# Minibinder substitutions against an MCM3-like winged helix domain

The target is an MCM3-like winged helix domain-containing protein from Euteleostomi.

Target sequence: MDAPVPPSQDGQTDGQTEVSADRLKEFKSSLLEVFRSAHAQSVGMNSLMESVNKDRDAPFTLTEVRAALARMQDDNQIMVADDIIFLI

Starting binder sequence: SSLEELYEELLKIVEKYDDDELKKQAKEIYKEIKKVFPDPEEAEEMMKLVVRIVREIIKEYKGDPKKVIKALKSALKVFLKFIKKIKAKRS

In silico complex, binder last:
């Protein structure tokens, strides 16, 4: 019996997202701490990158950050416009 | 009303940039907020949110009107999508 082996489409499952669930959870916690510690309701992308990556062993890449922000925006937690992130 | 005062504040801010599209976007946001949020307190909270976003953009790019205009157009478009998404969930 020849069972067809499906092609390995590994698929860039992350082609739509490049961030694992654990990594996303870690980023989300870091972003919320940025807002909380600065008593701020918005942050620019460059400041966010510096803050979430400060003293971190495995820094978030820009690609990871943009994917995470897109998911948080889809969940109505933040809004991103012109590389500014707004808490909503 | 407090809602109308917030709308007038938004218009006053965007009119400083003398851009027809920004003015149109501000008017459309107010119209859509009134449509989606019949509860006046919710409508006021949404208007406060967009006014806050606009002021934060201006603060971020102070001294560069071209960057302000670009960022405001982007933000008002994204905010309108957010409002319309809430409308779709409520229907």
């Amino acid at each position: 019996m020849d069972a067809p082996v499906p092609p390995s489409q590994d698929g860039q499952t992350d082609g739509q997202t490049e961030v694992s669930a654990d990594r996303l959870k870690e980023f989300k916690s870091s972003l919320l701490e940025v807002f909380r510690s600065a008593h701020a309701q918005s942050v620019g992308m460059n400041s966010l990158m510096e803050s979430v990556n400060k003293d971190r062993d495995a820094p978030f890449t820009l690609t990871e950050v943009r994917a995470a922000l897109a998911r948080m925006q889809d969940d109505n937690q933040i809004m991103v416009a012109d590389d500014i992130i707004f808490l909503i | 009303s407090s809602l109308e005062e917030l709308y007038e504040e938004l218009l006053k801010i965007v009119e400083k940039y003398d851009d027809d599209e920004l003015k149109k976007q501000a008017k459309e946001i107010y119209k859509e907020i009134k449509k989606v949020f019949p509860d006046p307190e919710e409508a006021e909270e949404m208007m406060k949110l967009v006014v806050r976003i606009v002021r934060e953009i201006i603060k971020e790019y102070k001294g560069d009107p071209k960057k302000v205009i670009k960022a405001l157009k982007s933000a008002l478009k994204v905010f309108l999508k957010f409002i319309k998404k809430i409308k779709a969930k409520r229907s």

All structures and binding outcomes below are computational predictions, not measurements.

## 1. Phe82 to Arg

Changing Phe82 to Arg in the starting design's fourth helix gives a poorer predicted binder. The ring rests against target Asn76 and Ile88. Arginine still reaches Ile88 and hydrogen-bonds to Asn76, but binder Lys85 loses its own bond to that asparagine. A flexible, charged chain probably covers this patch less well.

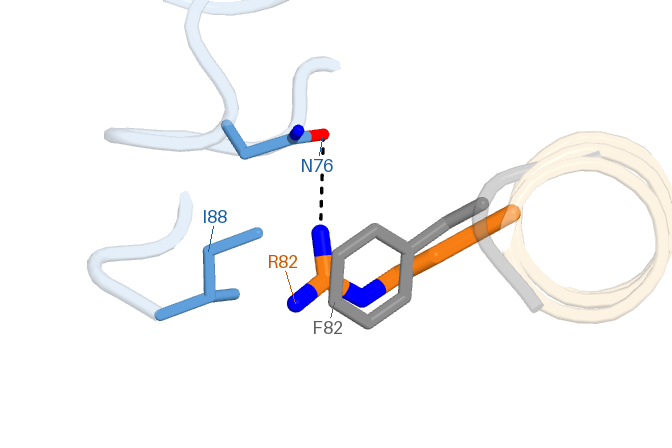
Phe82 to Arg beside target Asn76 and Ile88, with the old side chain gray, the new one orange and target residues blue. Throughout, dashed lines are the polar contacts of just the one model drawn; the text follows the consensus of the predictions, so the two can differ.

## 2. Glu56 to Ala

With Glu56 changed to Ala in the third helix, the candidate is predicted to bind more weakly. Glutamate hydrogen-bonds to target Ser42 and lies against target Phe86. Alanine only grazes them, suggesting that side-chain reach matters here.

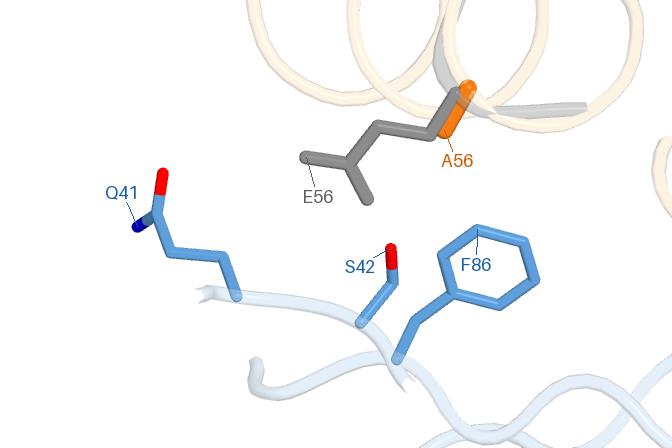
Glu56 to Ala near target Gln41, Ser42 and Phe86.

## 3. Ile29 to Val

Ile29 to Val leaves predicted binding essentially unchanged, and the starting design remains the current lead. Neither side chain makes lasting contact with the target from this second-helix position, so removing a methyl group plausibly matters little.

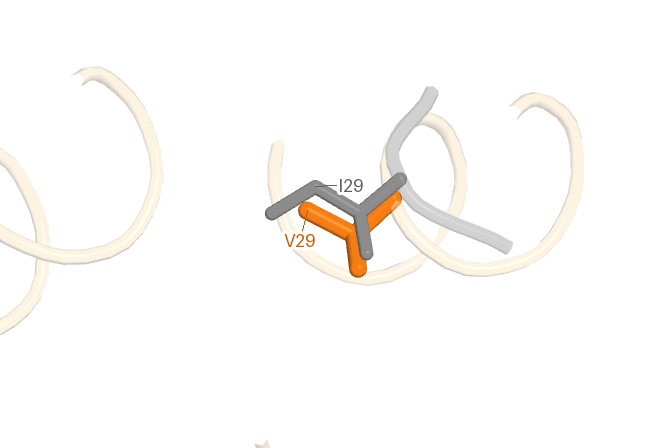
Ile29 to Val, with no target residue close enough to draw.

## 4. Phe82 to Ser

Phe82 to Ser brings a large predicted loss. No reliable bound arrangement emerges, so new contacts cannot be assigned. Small, polar serine presumably cannot replace the ring's coverage of target Asn76 and Ile88.

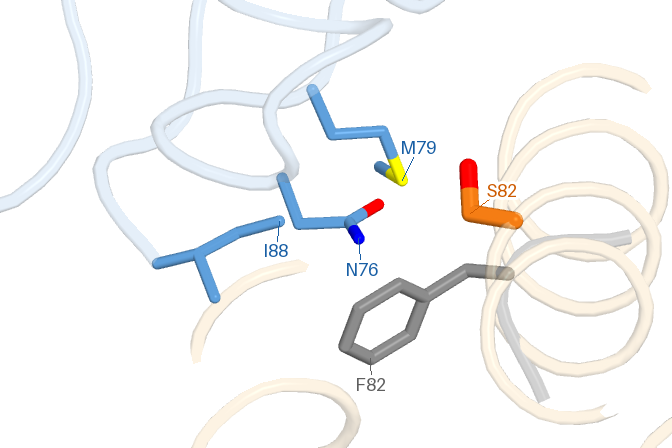
Phe82 to Ser near target Asn76, Met79 and Ile88.

## 5. Ile53 to Tyr, Glu56 to Phe, Ala75 to Leu

Together, Ile53 to Tyr, Glu56 to Phe and Ala75 to Leu are predicted to bind about as well as the current lead, and are not kept. Tyr53 retains isoleucine's contacts with target Met79 and Phe86, reaches target Gln41 and hydrogen-bonds to the target Leu87 backbone. Phe56 lies against target Ser42 and Ile84 without glutamate's hydrogen bond, while Leu75, in the fourth helix, meets target Ala81 and Phe86.

Binder Ser74 gains a bond to the target Asp82 backbone, but binder Leu49, Arg52 and Glu60 lose contacts with target Ile88, Leu87 and Ile84, respectively. Gains and losses appear to cancel.

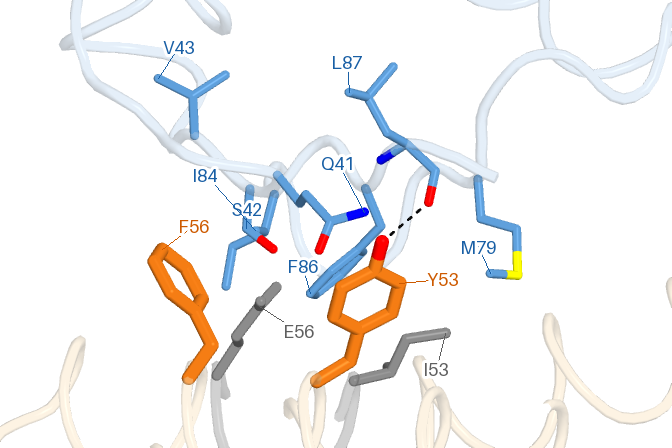
Ile53 to Tyr and Glu56 to Phe among target residues including Gln41, Ser42, Met79 and Phe86.

## 6. Glu56 to Gly

The Glu56 to Gly candidate underperforms in silico. Glycine sustains neither the bond to target Ser42 nor the contact with target Phe86. As with alanine, lost reach is a likely cause, and glycine may also loosen the helix.

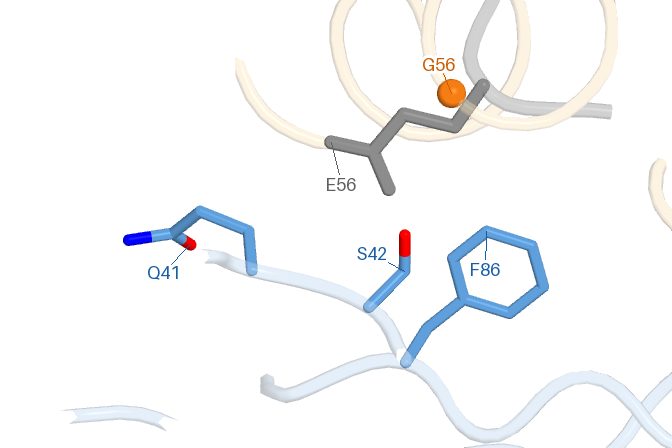
Glu56 to Gly near target Gln41, Ser42 and Phe86.

## 7. Leu49 to Ser, Glu56 to Arg, Phe82 to Pro

Combining Leu49 to Ser, Glu56 to Arg and Phe82 to Pro gives a much poorer predicted binder, with no dependable placement on the target. Binder Leu49 and Phe82 both cover target Ile88 in the current lead, and both are replaced. Proline may also distort the fourth helix, and position 56 reverses charge, but the effects cannot be separated.

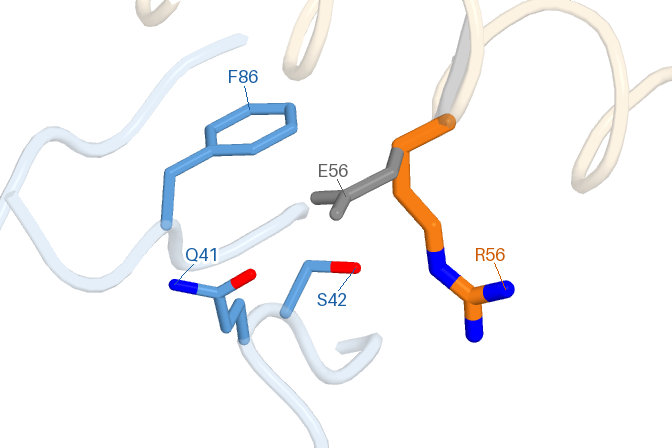
Glu56 to Arg, overlaid on the earlier design's pose, near target Gln41, Ser42 and Phe86.

## 8. Ile57 to Phe

Ile57 to Phe, in the third helix, is predicted to bind far worse. Isoleucine contacts target Phe86, and the ring extends further to target Ala81, Asp82 and Ile84. Meanwhile, binder Leu49 leaves target Ile88, binder Ala71 leaves target Asp82, and binder Lys85 loses its bond to target Asn76. The added bulk seems to disturb the wider fit.

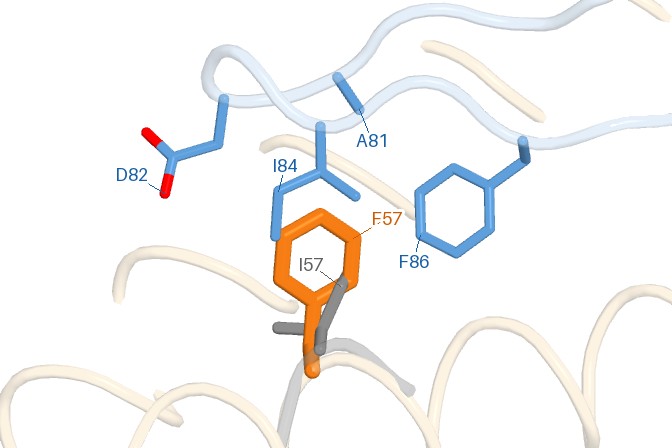
Ile57 to Phe beside target Ala81, Asp82, Ile84 and Phe86.

## 9. Ala75 to Ile

A large predicted loss follows Ala75 to Ile. Alanine only brushes target Met79 and Ala81, whereas isoleucine presses against Ala81. Binder Phe82 gains contact with Met79, but binder Ile53 loses it. Binder Arg52 and Ala71 also disengage from target Leu87 and Asp82, respectively. This interface probably has little room for the branched chain.

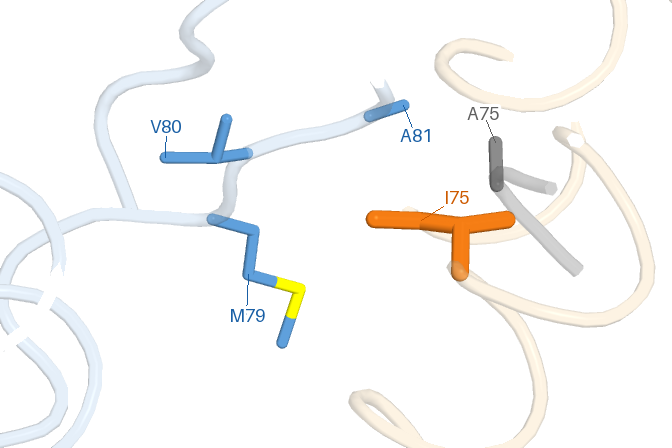
Ala75 to Ile beside target Met79, Val80 and Ala81.

## 10. Val78 to Ala

Val78 to Ala, in the fourth helix, is predicted to bind worse. Both side chains touch target Met79, so the contacts alone do not explain the result. Alanine may simply bury less of the methionine.

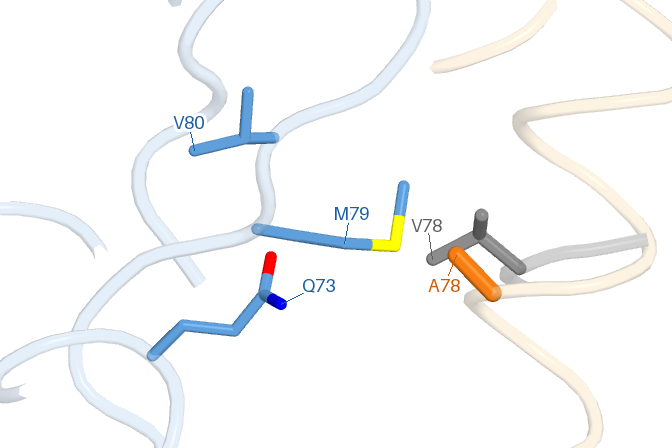
Val78 to Ala near target Gln73, Met79 and Val80.

## 11. Ala75 to Leu

On its own, Ala75 to Leu is predicted to bind much more weakly. Leucine sits against target Ala81. Binder Phe82 again gains target Met79 as binder Ile53 loses it, and binder Leu49 leaves target Ile88. Crowding seems likely, although candidate 5 suggests that accompanying substitutions can offset it.

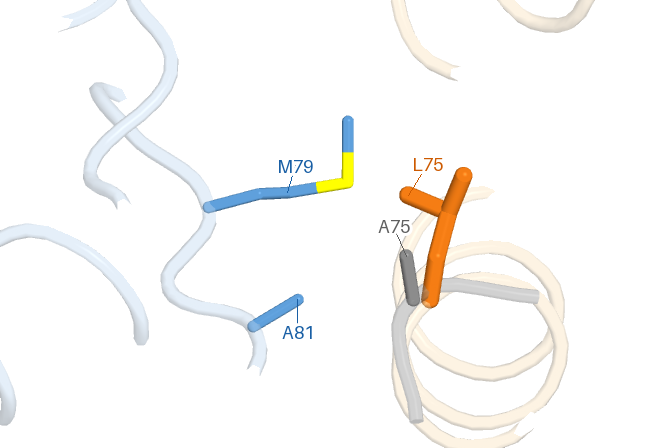
Ala75 to Leu beside target Met79 and Ala81.

## 12. Ile57 to Leu, Phe79 to Met, Lys85 to Arg

The candidate carrying Ile57 to Leu, Phe79 to Met and Lys85 to Arg underperforms badly in silico. Binder positions 57 and 79 still touch target Phe86 and Met79, respectively. Arg85, however, only skims target Gln73, giving up lysine's hydrogen bonds to target Asn76 and the target Asp74 backbone.

Binder Lys89 takes over the backbone bond and binder Phe82 reaches target Met79, but binder Glu56 and Ala71 lose their links to target Ser42 and Asp82. Chemically conservative substitutions can thus rearrange an interface, though none is isolated here.

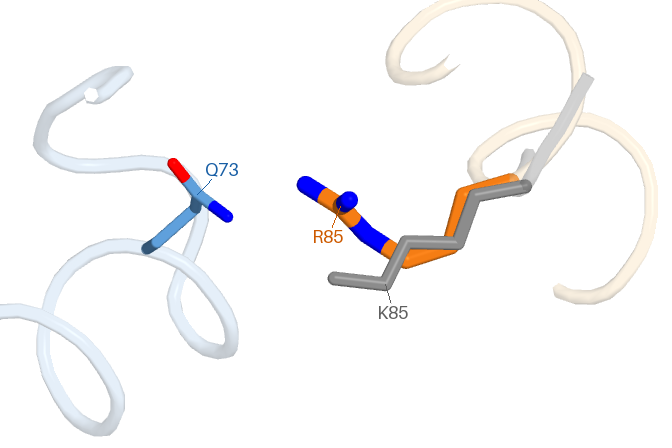
Lys85 to Arg near target Gln73, with the earlier binder overlaid on the new pose.

## 13. Ile57 to Lys, Ala71 to His, Ser74 to Glu

Ile57 to Lys, Ala71 to His and Ser74 to Glu produce a large predicted loss and leave the binding mode uncertain. In the current lead, Ile57 touches target Phe86, while Ala71 and Ser74 sit near target Asp82. Charge beside the aromatic ring, crowding by histidine or repulsion between acids could each contribute.

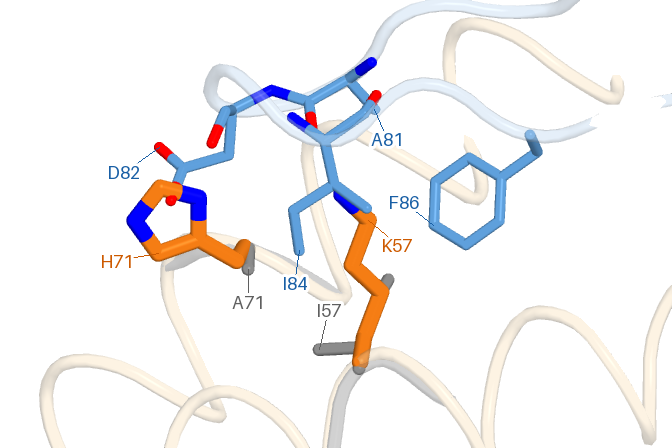
Ile57 to Lys and Ala71 to His, overlaid on the earlier design's pose, near target Ala81, Asp82, Ile84 and Phe86.

## 14. Ser74 to Tyr

Ser74 to Tyr makes a far poorer predicted binder. Serine lightly touches target Ala81 and Asp82 from the fourth helix, and with tyrosine no convincing complex forms in the model. Such light contact may mark a narrow gap that cannot hold a ring.

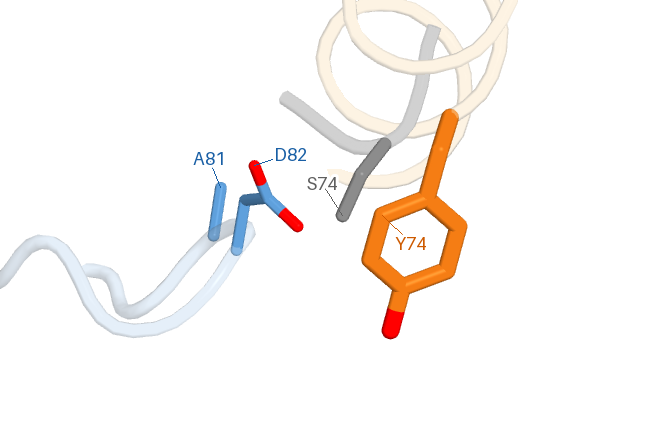
Ser74 to Tyr beside target Ala81 and Asp82.

## 15. Ile57 to Asn, Tyr61 to Met, Ser74 to His

With Ile57 to Asn, Tyr61 to Met and Ser74 to His, the candidate is predicted to bind far worse. Its position on the target is unresolved. Tyr61 normally touches target Ile84 and hydrogen-bonds to the side chain and backbone of target Asp82, which methionine's side chain cannot do. Polarity beside target Phe86 and bulk at binder position 74 may add to the loss.

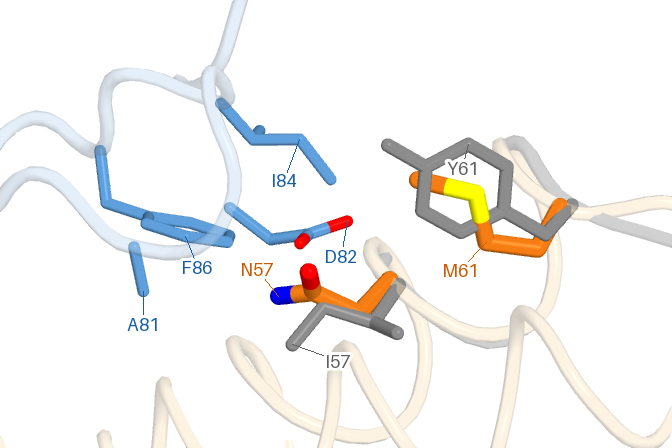
Ile57 to Asn and Tyr61 to Met, overlaid on the earlier design's pose, near target Ala81, Asp82, Ile84 and Phe86.

## 16. Glu60 to Arg, Lys70 to Arg, Val78 to Glu

The combination of Glu60 to Arg, Lys70 to Arg and Val78 to Glu outperforms in silico and becomes the current lead. Arg60, in the third helix, keeps glutamate's contact with target Ile84 and adds a salt bridge and a backbone hydrogen bond to target Asp82. Arg70 loses lysine's faint contact with Asp82, and Glu78 only grazes target Met79.

The binder also shifts. Its Phe82 gains target Gln73 and Met79, its Ile57 moves from target Phe86 to Asp82, and its Glu56 and Tyr61 lose their links to target Ser42 and Ile84. The new charge pairing may help, but no single substitution can be credited.

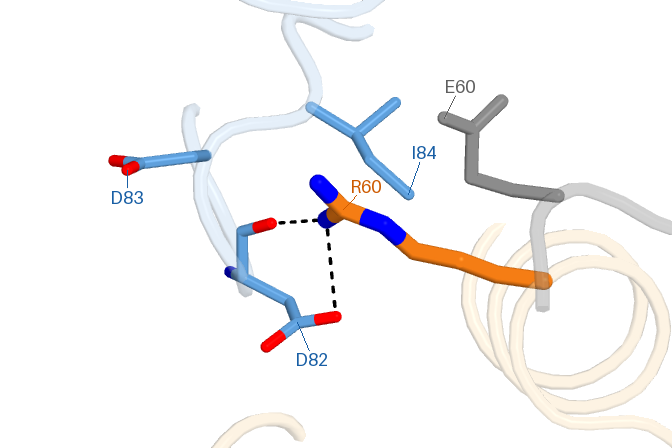
Glu60 to Arg beside target Asp82, Asp83 and Ile84.

## 17. Phe82 to Gln

In the current lead, Phe82 to Gln causes a large predicted loss. The ring spans target Gln73, Asn76, Met79 and Ile88. Glutamine hydrogen-bonds to Asn76 and the Gln73 backbone but gives up that packing. As with arginine, polar bonds appear to be poor compensation for the ring.

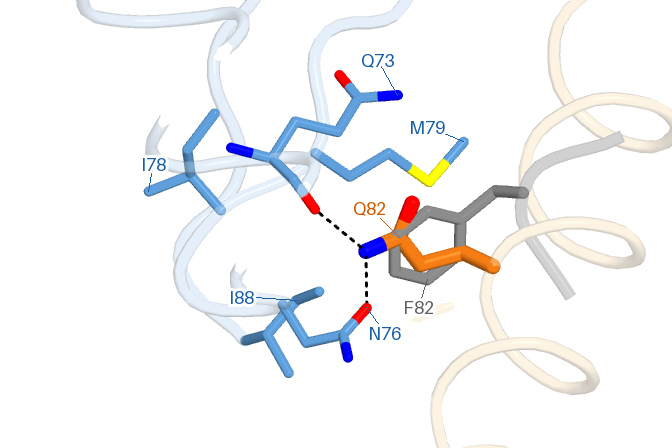
Phe82 to Gln among target Gln73, Asn76, Ile78, Met79 and Ile88.

## 18. Glu56 to Leu, Arg60 to Lys, Lys85 to Glu

Glu56 to Leu, Arg60 to Lys and Lys85 to Glu are together predicted to bind much more weakly, without a trustworthy bound structure. In the current lead, these positions touch target Phe86 and form salt bridges with target Asp82 and Asp74, respectively. Glu85 could repel Asp74, although the other substitutions may share responsibility.

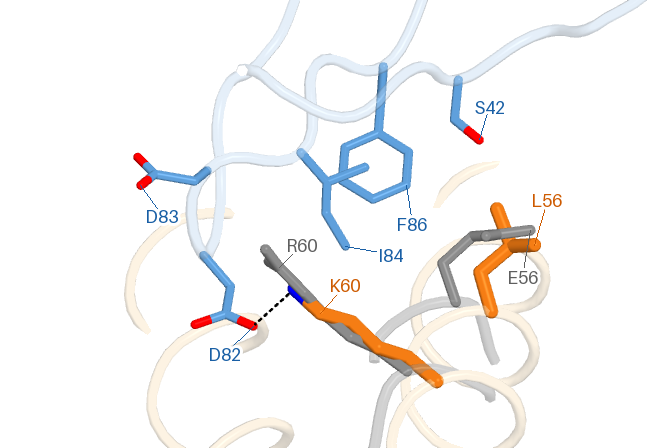
Arg60 to Lys and Glu56 to Leu near target Ser42, Asp82, Asp83, Ile84 and Phe86.

## 19. Arg60 to Phe

Arg60 to Phe is predicted to bind more tightly and is kept. The ring gives up arginine's bonds to target Asp82 and lies against target Gly44 and Ile84. Binder Glu56 regains its bond to target Ser42, and binder Ile57 returns from Asp82 to target Phe86. Binder Tyr61 loses packing against Asp82, as does binder Phe82 against target Gln73. Glycine's missing side chain probably leaves a flat surface that suits a ring, making the salt bridge dispensable.

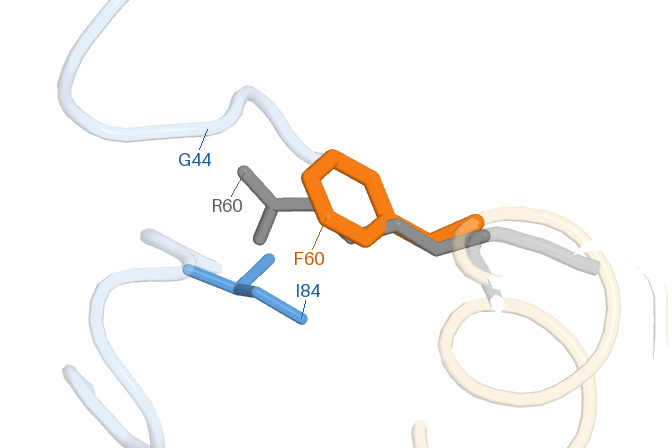
Arg60 to Phe beside target Gly44 and Ile84, with the earlier binder overlaid on the new pose.

## Final design and target preferences

Candidate 19 is the best overall and a far better predicted binder than the start, with a confidently modelled interface. It carries Glu60 to Phe, Lys70 to Arg and Val78 to Glu. In this complex, Arg70 forms a salt bridge with target Asp82, while Glu78 hydrogen-bonds to target Gln73 and rests against target Met79.

Final binder sequence: SSLEELYEELLKIVEKYDDDELKKQAKEIYKEIKKVFPDPEEAEEMMKLVVRIVREIIKFYKGDPKKVIRALKSALKEFLKFIKKIKAKRS

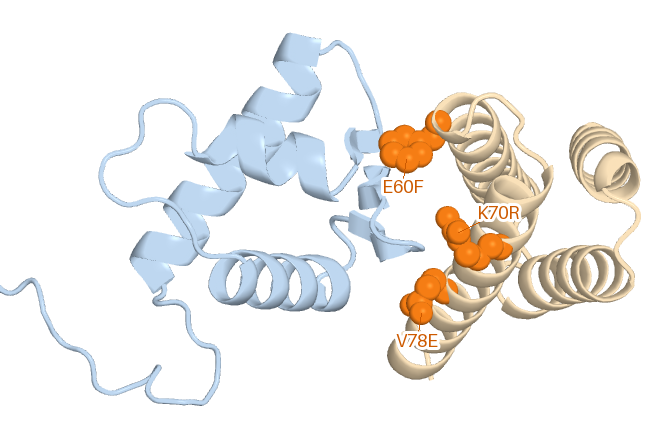
The final complex, with the target pale blue, the binder pale orange and side chains that differ from the start as orange spheres.

The predictions favor nonpolar coverage of the target's strands by the binder's third and fourth helices. Phenylalanine suits binder position 82, over target Asn76 and Ile88, and position 60, over target Gly44 and Ile84. Binder Leu49, Ile53, Ile57 and Phe79 complete the coverage of target Ile88, Met79 and Phe86, though their individual importance is less well tested.

Around these, the favored design has polar partners: binder Arg52 for the target Leu87 backbone, Glu56 for target Ser42, Tyr61 and Arg70 for target Asp82, and Lys85 for target Asn76. The predictions disfavor polar replacements for binder Phe82, very short side chains at 56 and alanine at 78. They also disfavor a ring at 57 or 74 and bulk at 75 without accompanying changes, even where it adds local contacts.